How does an antibody grip a surface that is both greasy and polar? The target here, a cyclophilin-like domain-containing protein from Pasteurellaceae, presents a site where tyrosines, prolines and a tryptophan lie among acidic and amide side chains. A binder has to cover the rings without stranding polar groups away from water.

The target sequence is: MNVKITLDSGVYSATLANNPTSQSFWQQLPVTSTLDNYGSNEKVVYLKEKLSTQNAPVAYTGKTGDIAYYAPWGNIAMFLDKGPYAPGLIYMGKFNGDLTALSQSTQIKFERAE

The starting binder, an antibody Fv, is: VH: QVQLQESGPGLVKPSETLSLTCTVSGFSISGYYWHWVRQAPGKGLEWLGVIPKKSLAYYNTPFTSRLTISVDTSKNQFSLKLSSVTAADTAVYYCARDEDYLIAHWGQGTLVTVSS VL: EIVLTQSPDFQSVTPKEKVTITCRASQSVGLFLHWYQQKPDQSPKLLIKHVSILQSGIPSRFSGSGSGTDFTLTINSLEAEDAATYYCQQNKNGLLTFGQGTKLEIK

Computed backbone of the complex, before any changes:
């Protein structure tokens, strides 16, 4: 599933995996939000509605460029660098754009790509 | 070296508002989750709430009507206000920062006594 | 609300012996169960995260185990410095609760 991502600096793309969590996010698109920092390695988006955790693995270690869902707090996490081993973290896909642009952005919009 | 320091009045009268501030040193308050936890004398730990960002706070269920947690990024501080206090609110109050979505860094705690 | 019940509430223990503390959750918390140590007149300290993962700098005599609703903190060959109150804590659904605590004293 291809997603169009609009940041402060321009338009980029992401590729979502075919799993229940990513599919539930797909059904909520478009999503417009602030893009907040978490620690030094993550940008986060707080969703109004939780995503499905059906059939999700118990844990995941975020990798550079990953888009993931942190179920306990109901947020999207976009990784600028490798994250820690995290129970409740569910892989969703990859950001295909410039990580510097992501790091510097304060807003984000996700839309289904054509 | 994360340093967290609670400050505020040590004595509060019943029915008044308990107000505490946590001052953060060694790094910016932005981009982290901030918790308040309390401990009545001789009792266990009680989680009060967390603030992930200025406009979004989560409170433990018994406190949803009385508790406000807020952030002041310009002062590198976050705060707690607990309204309509009684003797049951006498406790040591801890501020804390999360790490990897867990409470990992704690302040020293400050005793607040509710008494007339 | 997820209630955590620890056992025992209090234990007087002999140095060098093995100590176990249990924590039972009122419903499954999966891997979202953590252990804290609080020494007298000190702030709590995270010992073990996600059931069994020791925090950096924690002595290897501490270990955690369990799953679902039943969890155990173990101290192998107890040291005098381990005299403290121990708390389990869960954060499965973003709302946190602590167990009531287990106080260990050294004979």
């Amino acid at each position: 599933m291809n997603v169009k991502i609009t940041l402060d600096s321009g338009v980029y793309s992401a590729t979502l995996a075919n799993n229940p969590t990513s599919q539930s996010f797909w059904q909520q698109l478009p999503v417009t939000s602030t893009l907040d920092n978490y620690g030094s390695n993550e940008k986060v988006v707080y969703l109004k509605e939780k995503l499905s955790t059906q059939n999700a693995p118990v844990a995941y270690t975020g990798k550079t460029g990953d888009i993931a869902y942190y179920a306990p707090w109901g947020n999207i996490a976009m990784f600028l660098d490798k994250g820690p081993y995290a129970p409740g973290l569910i892989y969703m896909g990859k950001f295909n754009g410039d990580l510097t642009a992501l790091s510097q952005s304060t807003q984000i919009k996700f839309e289904r790509a054509e | 070296q994360v340093q967290l320091q609670e400050s505020g009045p040590g004595l509060v009268k019943p029915s008044e508002t308990l107000s505490l501030t946590c001052t953060v040193s060694g790094f910016s308050i932005s981009g982290y989750y901030w918790h308040w936890v309390r401990q009545a004398p001789g009792k266990g730990l009680e989680w009060l709430g967390v603030i992930p960002k200025k406009s979004l706070a989560y409170y433990n269920t018994p406190f949803t009507s009385r508790l406000t947690i807020s952030v002041d990024t310009s002062k590198n501080q976050f705060s707690l206000k607990l309204s309509s206090v009684t003797a049951a609110d006498t406790a040591v109050y801890y501020c804390a920062r999360d790490e990897d979505y867990l409470i990992a860094h704690w302040g020293q705690g400050t005793l607040v006594t509710v008494s007339s | 609300e997820i209630v955590l019940t620890q056992s025992p509430d209090f234990q007087s223990v002999t140095p060098k012996e093995k100590v176990t503390i249990t924590c039972r959750a009122s419903q499954s918390v999966g891997l979202f169960l953590h252990w804290y140590q609080q020494k007298p007149d000190q702030s709590p300290k995270l010992l073990i995260k996600h059931v069994s993962i020791l925090q950096s700098g924690i002595p290897s005599r501490f270990s955690g185990s369990g799953s679902g609703t039943d969890f155990t903190l173990t101290i192998n060959s107890l040291e005098a410095e381990d005299a403290a109150t121990y708390y389990c804590q869960q954060n499965k659904n973003g709302l946190l609760t602590f167990g009531q605590g287990t106080k260990l004293e050294i004979k």

Every structure and outcome described here comes from computation, and none from measurement. Residues are numbered sequentially along each chain, not by an antibody scheme, and the binder's are marked heavy-chain or light-chain. Each variant makes one substitution in the running best, which at first is the starting design.

Is light-chain L96I predicted to strengthen the binder's hold on the target? No, modelled binding stays roughly where it was. The leucine, in CDR-L3, rests against target W73, whereas the isoleucine finds no lasting contact. Losing that touch costs little, which suggests that it contributes little. The starting design remains the running best.

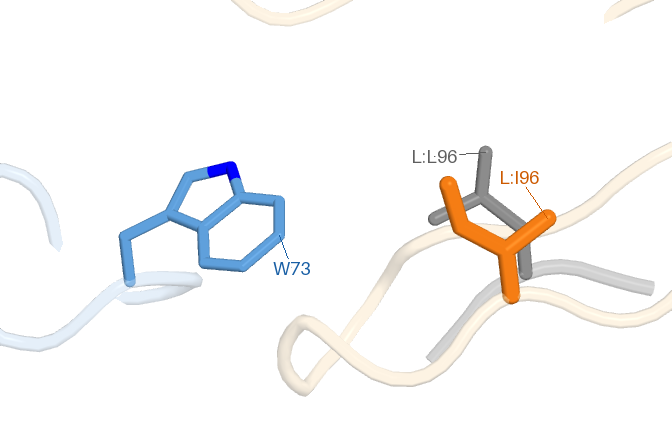
Light-chain L96I is shown beside target W73, with the old side chain in gray, the new one in orange and the target in blue. In every panel, a dashed line is a polar contact in that particular model; only those that persist from model to model count as bonds in the text.

What does heavy-chain Y101S do to complex formation? Complex formation is predicted to be strongly disfavoured. This CDR-H3 tyrosine lies against target Y38, Y70 and W73, hydrogen-bonds to target E42, and bonds through its backbone to target Y38. With serine, the binder cannot be placed reliably, so there are no new contacts to read. Serine keeps a hydroxyl, but is probably far too short to fill the space among the rings. The tyrosine stays.

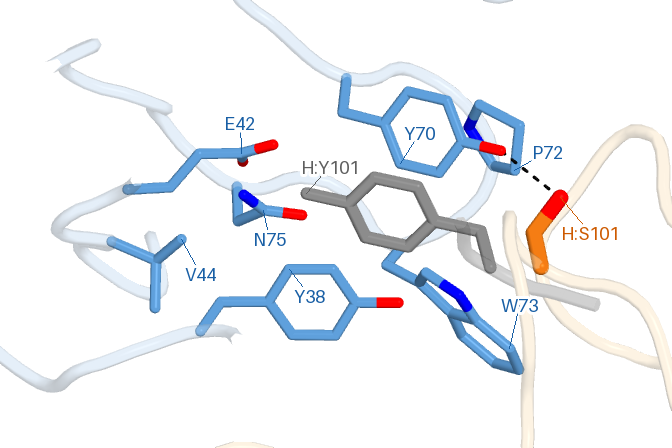
Heavy-chain Y101S is shown with target residues including Y38, E42, Y70 and W73.

Which way does predicted binding move for the heavy-chain Y101M variant? It moves sharply downward. Again, no trustworthy arrangement of the complex emerges. Methionine offers much more hydrophobic bulk than serine, but has neither a flat ring nor a hydroxyl for target E42. The likely lesson is that greasiness alone cannot stand in for this tyrosine, and the substitution is dropped.

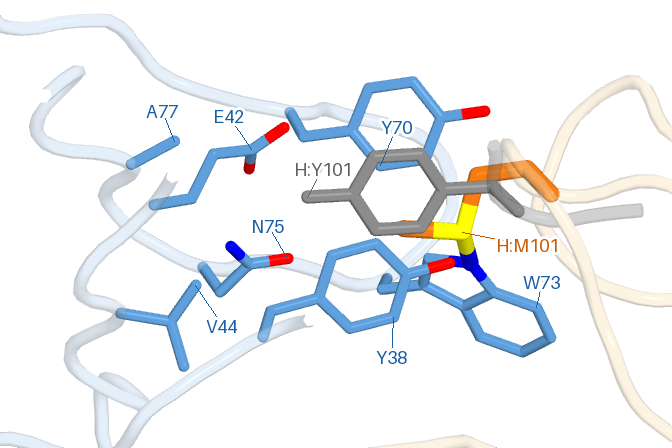
Heavy-chain Y101M is shown with target residues including Y38, E42, Y70 and W73.

Does heavy-chain K53T tighten the modelled hold on the target? No, binding is predicted to weaken. The CDR-H2 lysine forms a salt bridge with target D36, hydrogen-bonds to target T34 and lies along target Y46. Threonine merely touches D36, and elsewhere heavy-chain D98 loses its close fit against target Y38. A short, neutral side chain apparently cannot replace the lysine's reach and charge, so the lysine is retained.

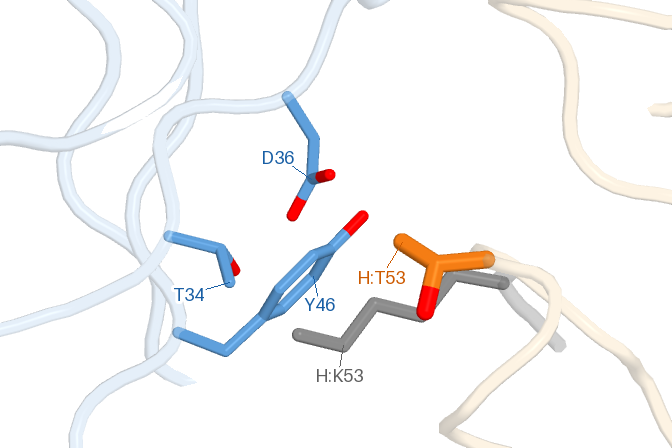
Heavy-chain K53T is shown with target T34, D36 and Y46.

How does heavy-chain P52L affect complex formation? Complex formation is predicted to be favoured. Proline at this CDR-H2 position touches target Y46, while leucine reaches both Y46 and target W73. There is some cost, as heavy-chain Y33 loses contact with W73 and heavy-chain D98 sits less snugly against target Y38. A longer nonpolar side chain spanning the two rings plausibly outweighs those losses. This variant becomes the running best.

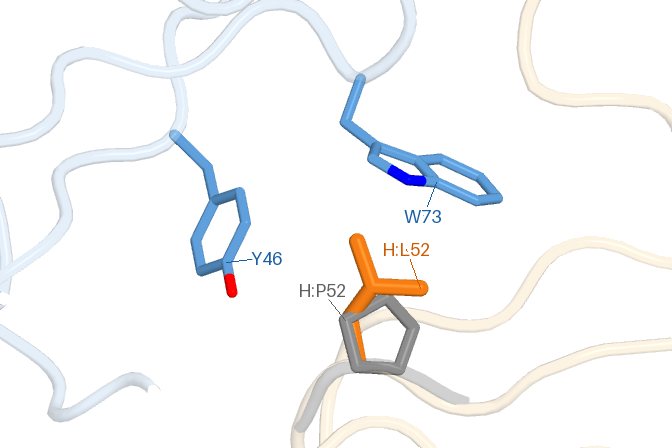
Heavy-chain P52L is shown with target Y46 and W73.

In which direction does light-chain F32N shift computed binding? It shifts it downward. The CDR-L1 phenylalanine covers target P72, P87 and G88, and asparagine keeps only P87. Heavy-chain Y33 regains its contact with target W73, but that does not make up the difference. Prolines and glycine often sit well against an aromatic face, which a small polar amide probably imitates poorly. The phenylalanine is kept.

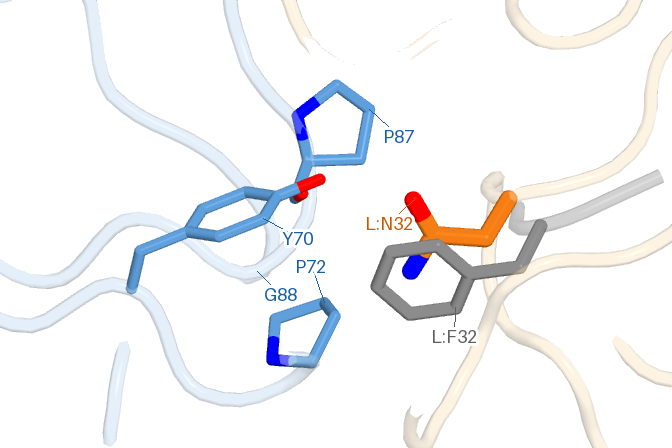
Light-chain F32N is shown with target Y70, P72, P87 and G88.

Is heavy-chain D98L expected to give a firmer grip? No, predicted binding gets weaker. The CDR-H3 aspartate hydrogen-bonds to target Y38, while leucine leans on target W73 instead. Heavy-chain D100 and Y101 also lose their backbone hydrogen bonds to Y38. New contacts appear, from heavy-chain Y33 to target W73 and from heavy-chain Y101 to target A86, but they seem a poor trade for the polar network around Y38. The running best is unchanged.

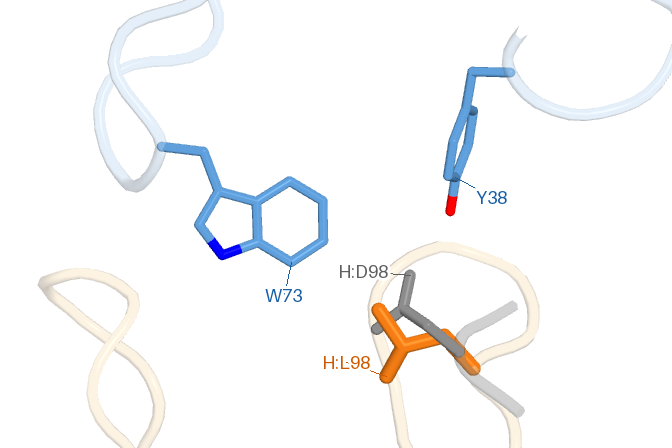
Heavy-chain D98L is shown with target Y38 and W73.

What is the effect of heavy-chain L52H on complex formation? The complex is predicted to form less readily. Histidine keeps the leucine's contact with target Y46 and adds a hydrogen bond to the backbone of target N37, but gives up target W73. Its neighbours adjust too: heavy-chain K53 shifts from Y46 toward target D36, while heavy-chain Y33 and D98 settle back against target W73 and Y38, respectively. A nonpolar bridge between the rings appears to be worth more than the added bond, and leucine stays.

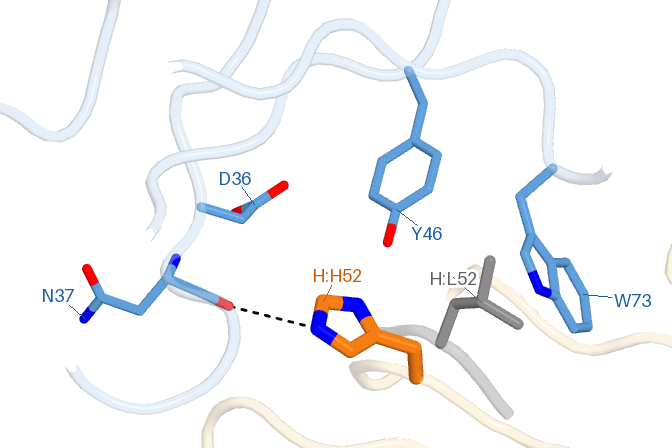
Heavy-chain L52H is shown with target D36, N37, Y46 and W73.

Where does predicted binding go with light-chain N91I? It falls a long way. The CDR-L3 asparagine only grazes target P72, whereas isoleucine makes contact with target W73, as does heavy-chain Y33 once more. These contacts do not explain so large a loss. The asparagine may help to shape the binder's own loops, though that is conjecture. The substitution is not carried forward.

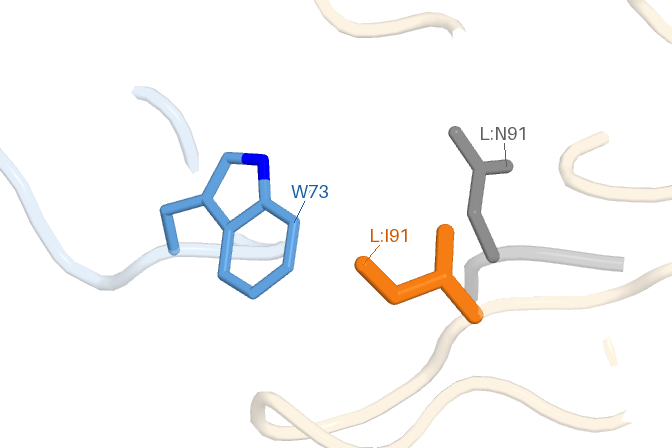
Light-chain N91I is shown with target W73.

Does heavy-chain L52M strengthen the computed hold on the target? No, predicted binding is about the same. Methionine touches target Y46 and W73 just as leucine does. Taken with the proline and histidine results, this suggests that the position needs a nonpolar side chain that reaches both rings, and that its exact shape matters less. The running best keeps its leucine.

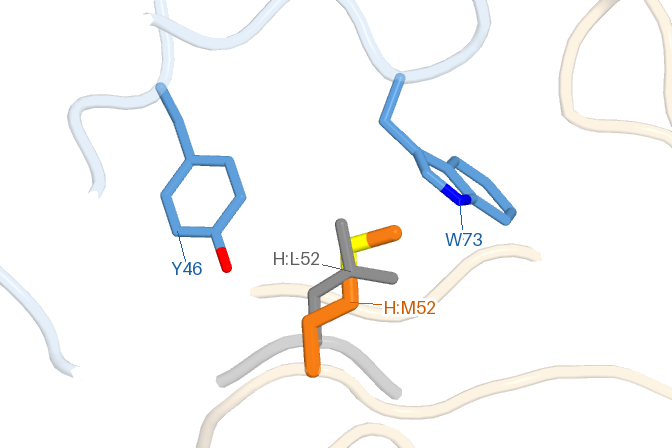
Heavy-chain L52M is shown with target Y46 and W73.

How does complex formation respond to heavy-chain Y33R? It is predicted to become more favourable. The CDR-H1 tyrosine lies against target Y38 and Y46 and hydrogen-bonds to Y46. Arginine preserves all of this and adds a hydrogen bond to target N75, while heavy-chain Y101 gains contact with target P84 and A86. Arginine's flat guanidinium group can lie against rings while donating hydrogen bonds in several directions, which may be why it suits this mixed surface. The variant, which also carries heavy-chain P52L, becomes the running best.

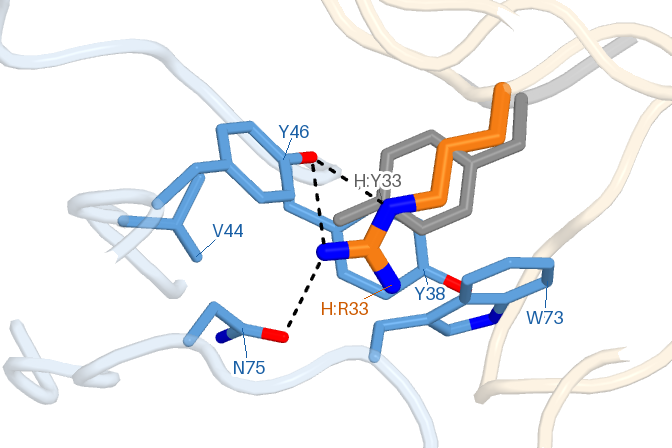
Heavy-chain Y33R is shown with target Y38, V44, Y46, W73 and N75.

Which way does modelled binding turn for the heavy-chain D98Y variant? It turns steeply downward. The aspartate's hydrogen bond to target Y38 gives way to one between the new tyrosine and target Y70, and both that tyrosine and heavy-chain R33 come against target W73. As with leucine here, contact with W73 does not appear to compensate for losing the acid and its bond to Y38. The bulky ring may also crowd the loop. The substitution is set aside.

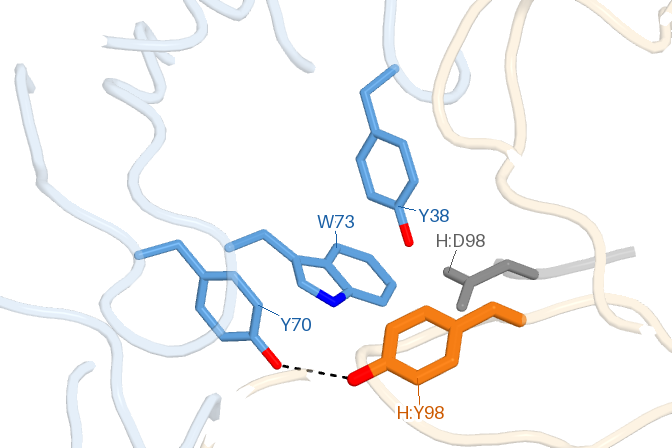
Heavy-chain D98Y is shown with target Y38, Y70 and W73.

Is heavy-chain R33Q predicted to make the binder hold on more tightly? No, modelled binding gets much weaker. Glutamine still touches target Y38 and hydrogen-bonds to target Y46, and it picks up target W73, but it no longer lies along Y46 or bonds to target N75. The changes spread: heavy-chain V50 leaves W73, heavy-chain Y101 trades target P84 and A86 for W73, heavy-chain D98 also meets W73, and light-chain G94 gains a backbone hydrogen bond to target P72. Tyrosine and arginine both offer Y46 a broad, flat group, and glutamine may be too small to do the same. Arginine stays.

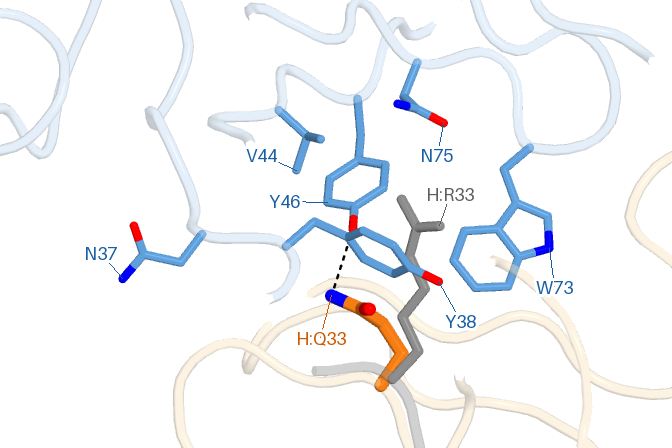
Heavy-chain R33Q is shown with target residues including Y38, Y46, W73 and N75.

What does heavy-chain Y101L mean for complex formation? Complex formation is predicted to be heavily disfavoured. In the running best, the tyrosine touches target Y38, Y70, P84 and A86, with hydrogen bonds to target E42 and, through its backbone, to Y38. Leucine sits against target Y70, P72 and W73 in an altered pose, without those bonds. Heavy-chain D98 loses its bond to Y38, heavy-chain D100 leaves P84 and bonds through its backbone to Y70, and heavy-chain R33 meets W73. As with serine and methionine, the inference is that this position needs a ring and a polar tip together, and the tyrosine is retained.

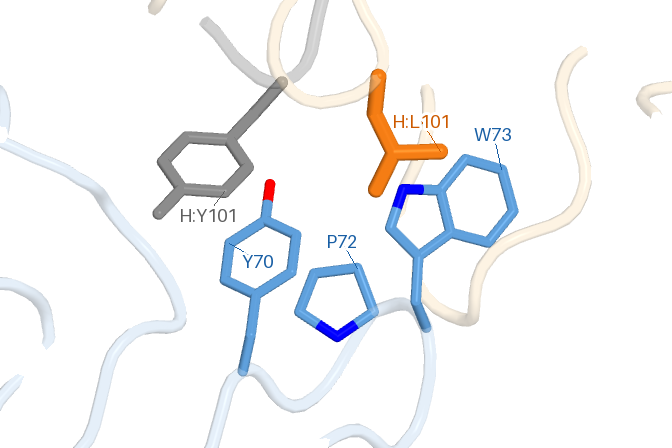
Heavy-chain Y101L is shown with target Y70, P72 and W73, with the old binder laid onto the new pose.

In which direction does heavy-chain D98E take predicted binding? It takes it upward. Glutamate keeps the aspartate's hydrogen bond to target Y38 and also rests against that residue. Heavy-chain R33 gains contact with target W73, heavy-chain K53 fits more closely against target D36, and light-chain G94 makes its backbone hydrogen bond with target P72, although heavy-chain D100 loses its backbone bond to Y38. Unlike leucine or tyrosine, glutamate preserves the acid, and its extra methylene probably allows a more comfortable reach. This variant becomes the running best.

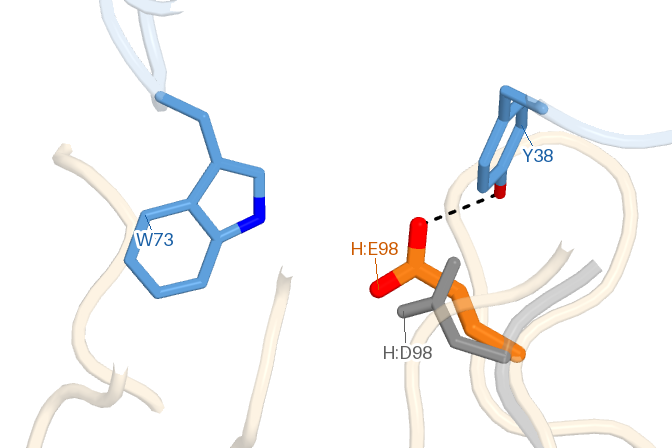
Heavy-chain D98E is shown with target Y38 and W73.

The best design overall carries heavy-chain Y33R, P52L and D98E, with the light chain unchanged. It is predicted to bind far better than the starting design, and its interface is modelled with confidence.

Its sequence is: VH: QVQLQESGPGLVKPSETLSLTCTVSGFSISGYRWHWVRQAPGKGLEWLGVILKKSLAYYNTPFTSRLTISVDTSKNQFSLKLSSVTAADTAVYYCAREEDYLIAHWGQGTLVTVSS VL: EIVLTQSPDFQSVTPKEKVTITCRASQSVGLFLHWYQQKPDQSPKLLIKHVSILQSGIPSRFSGSGSGTDFTLTINSLEAEDAATYYCQQNKNGLLTFGQGTKLEIK

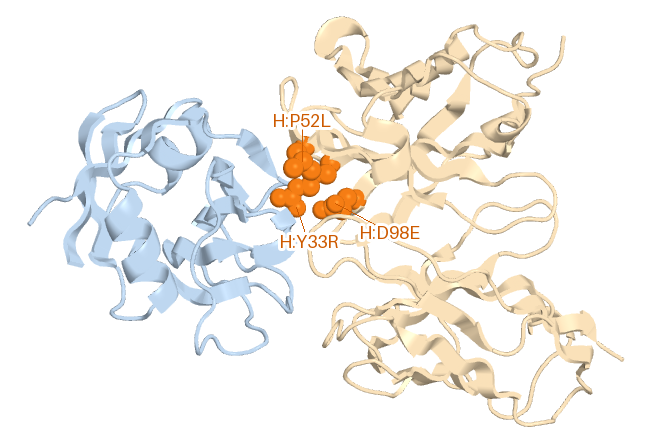
The whole final complex is shown with the target in pale blue, the binder in pale orange and the side chains that differ from the start as orange spheres.

What, then, does this target want from a binder? Around target Y38 and E42, the predictions favour a tyrosine at heavy-chain 101 and an acid at heavy-chain 98, with glutamate ahead of aspartate. Around target Y46 and W73, they favour leucine or methionine at heavy-chain 52 to span the rings, and arginine at heavy-chain 33 to lie against them while reaching target N75. They also favour keeping lysine at heavy-chain 53 for target D36 and T34, phenylalanine at light-chain 32 over target P72 and P87, and asparagine at light-chain 91, though the reason for the last is unclear. Light-chain 96 accepts either leucine or isoleucine.

The predictions argue against putting smaller polar side chains at heavy-chain 33 and 53 or light-chain 32, placing histidine at heavy-chain 52, and removing the ring at heavy-chain 101. They particularly discourage giving up hydrogen bonds to target Y38 in exchange for more contact with target W73. The substitutions they reward keep a position's existing contacts and extend its reach.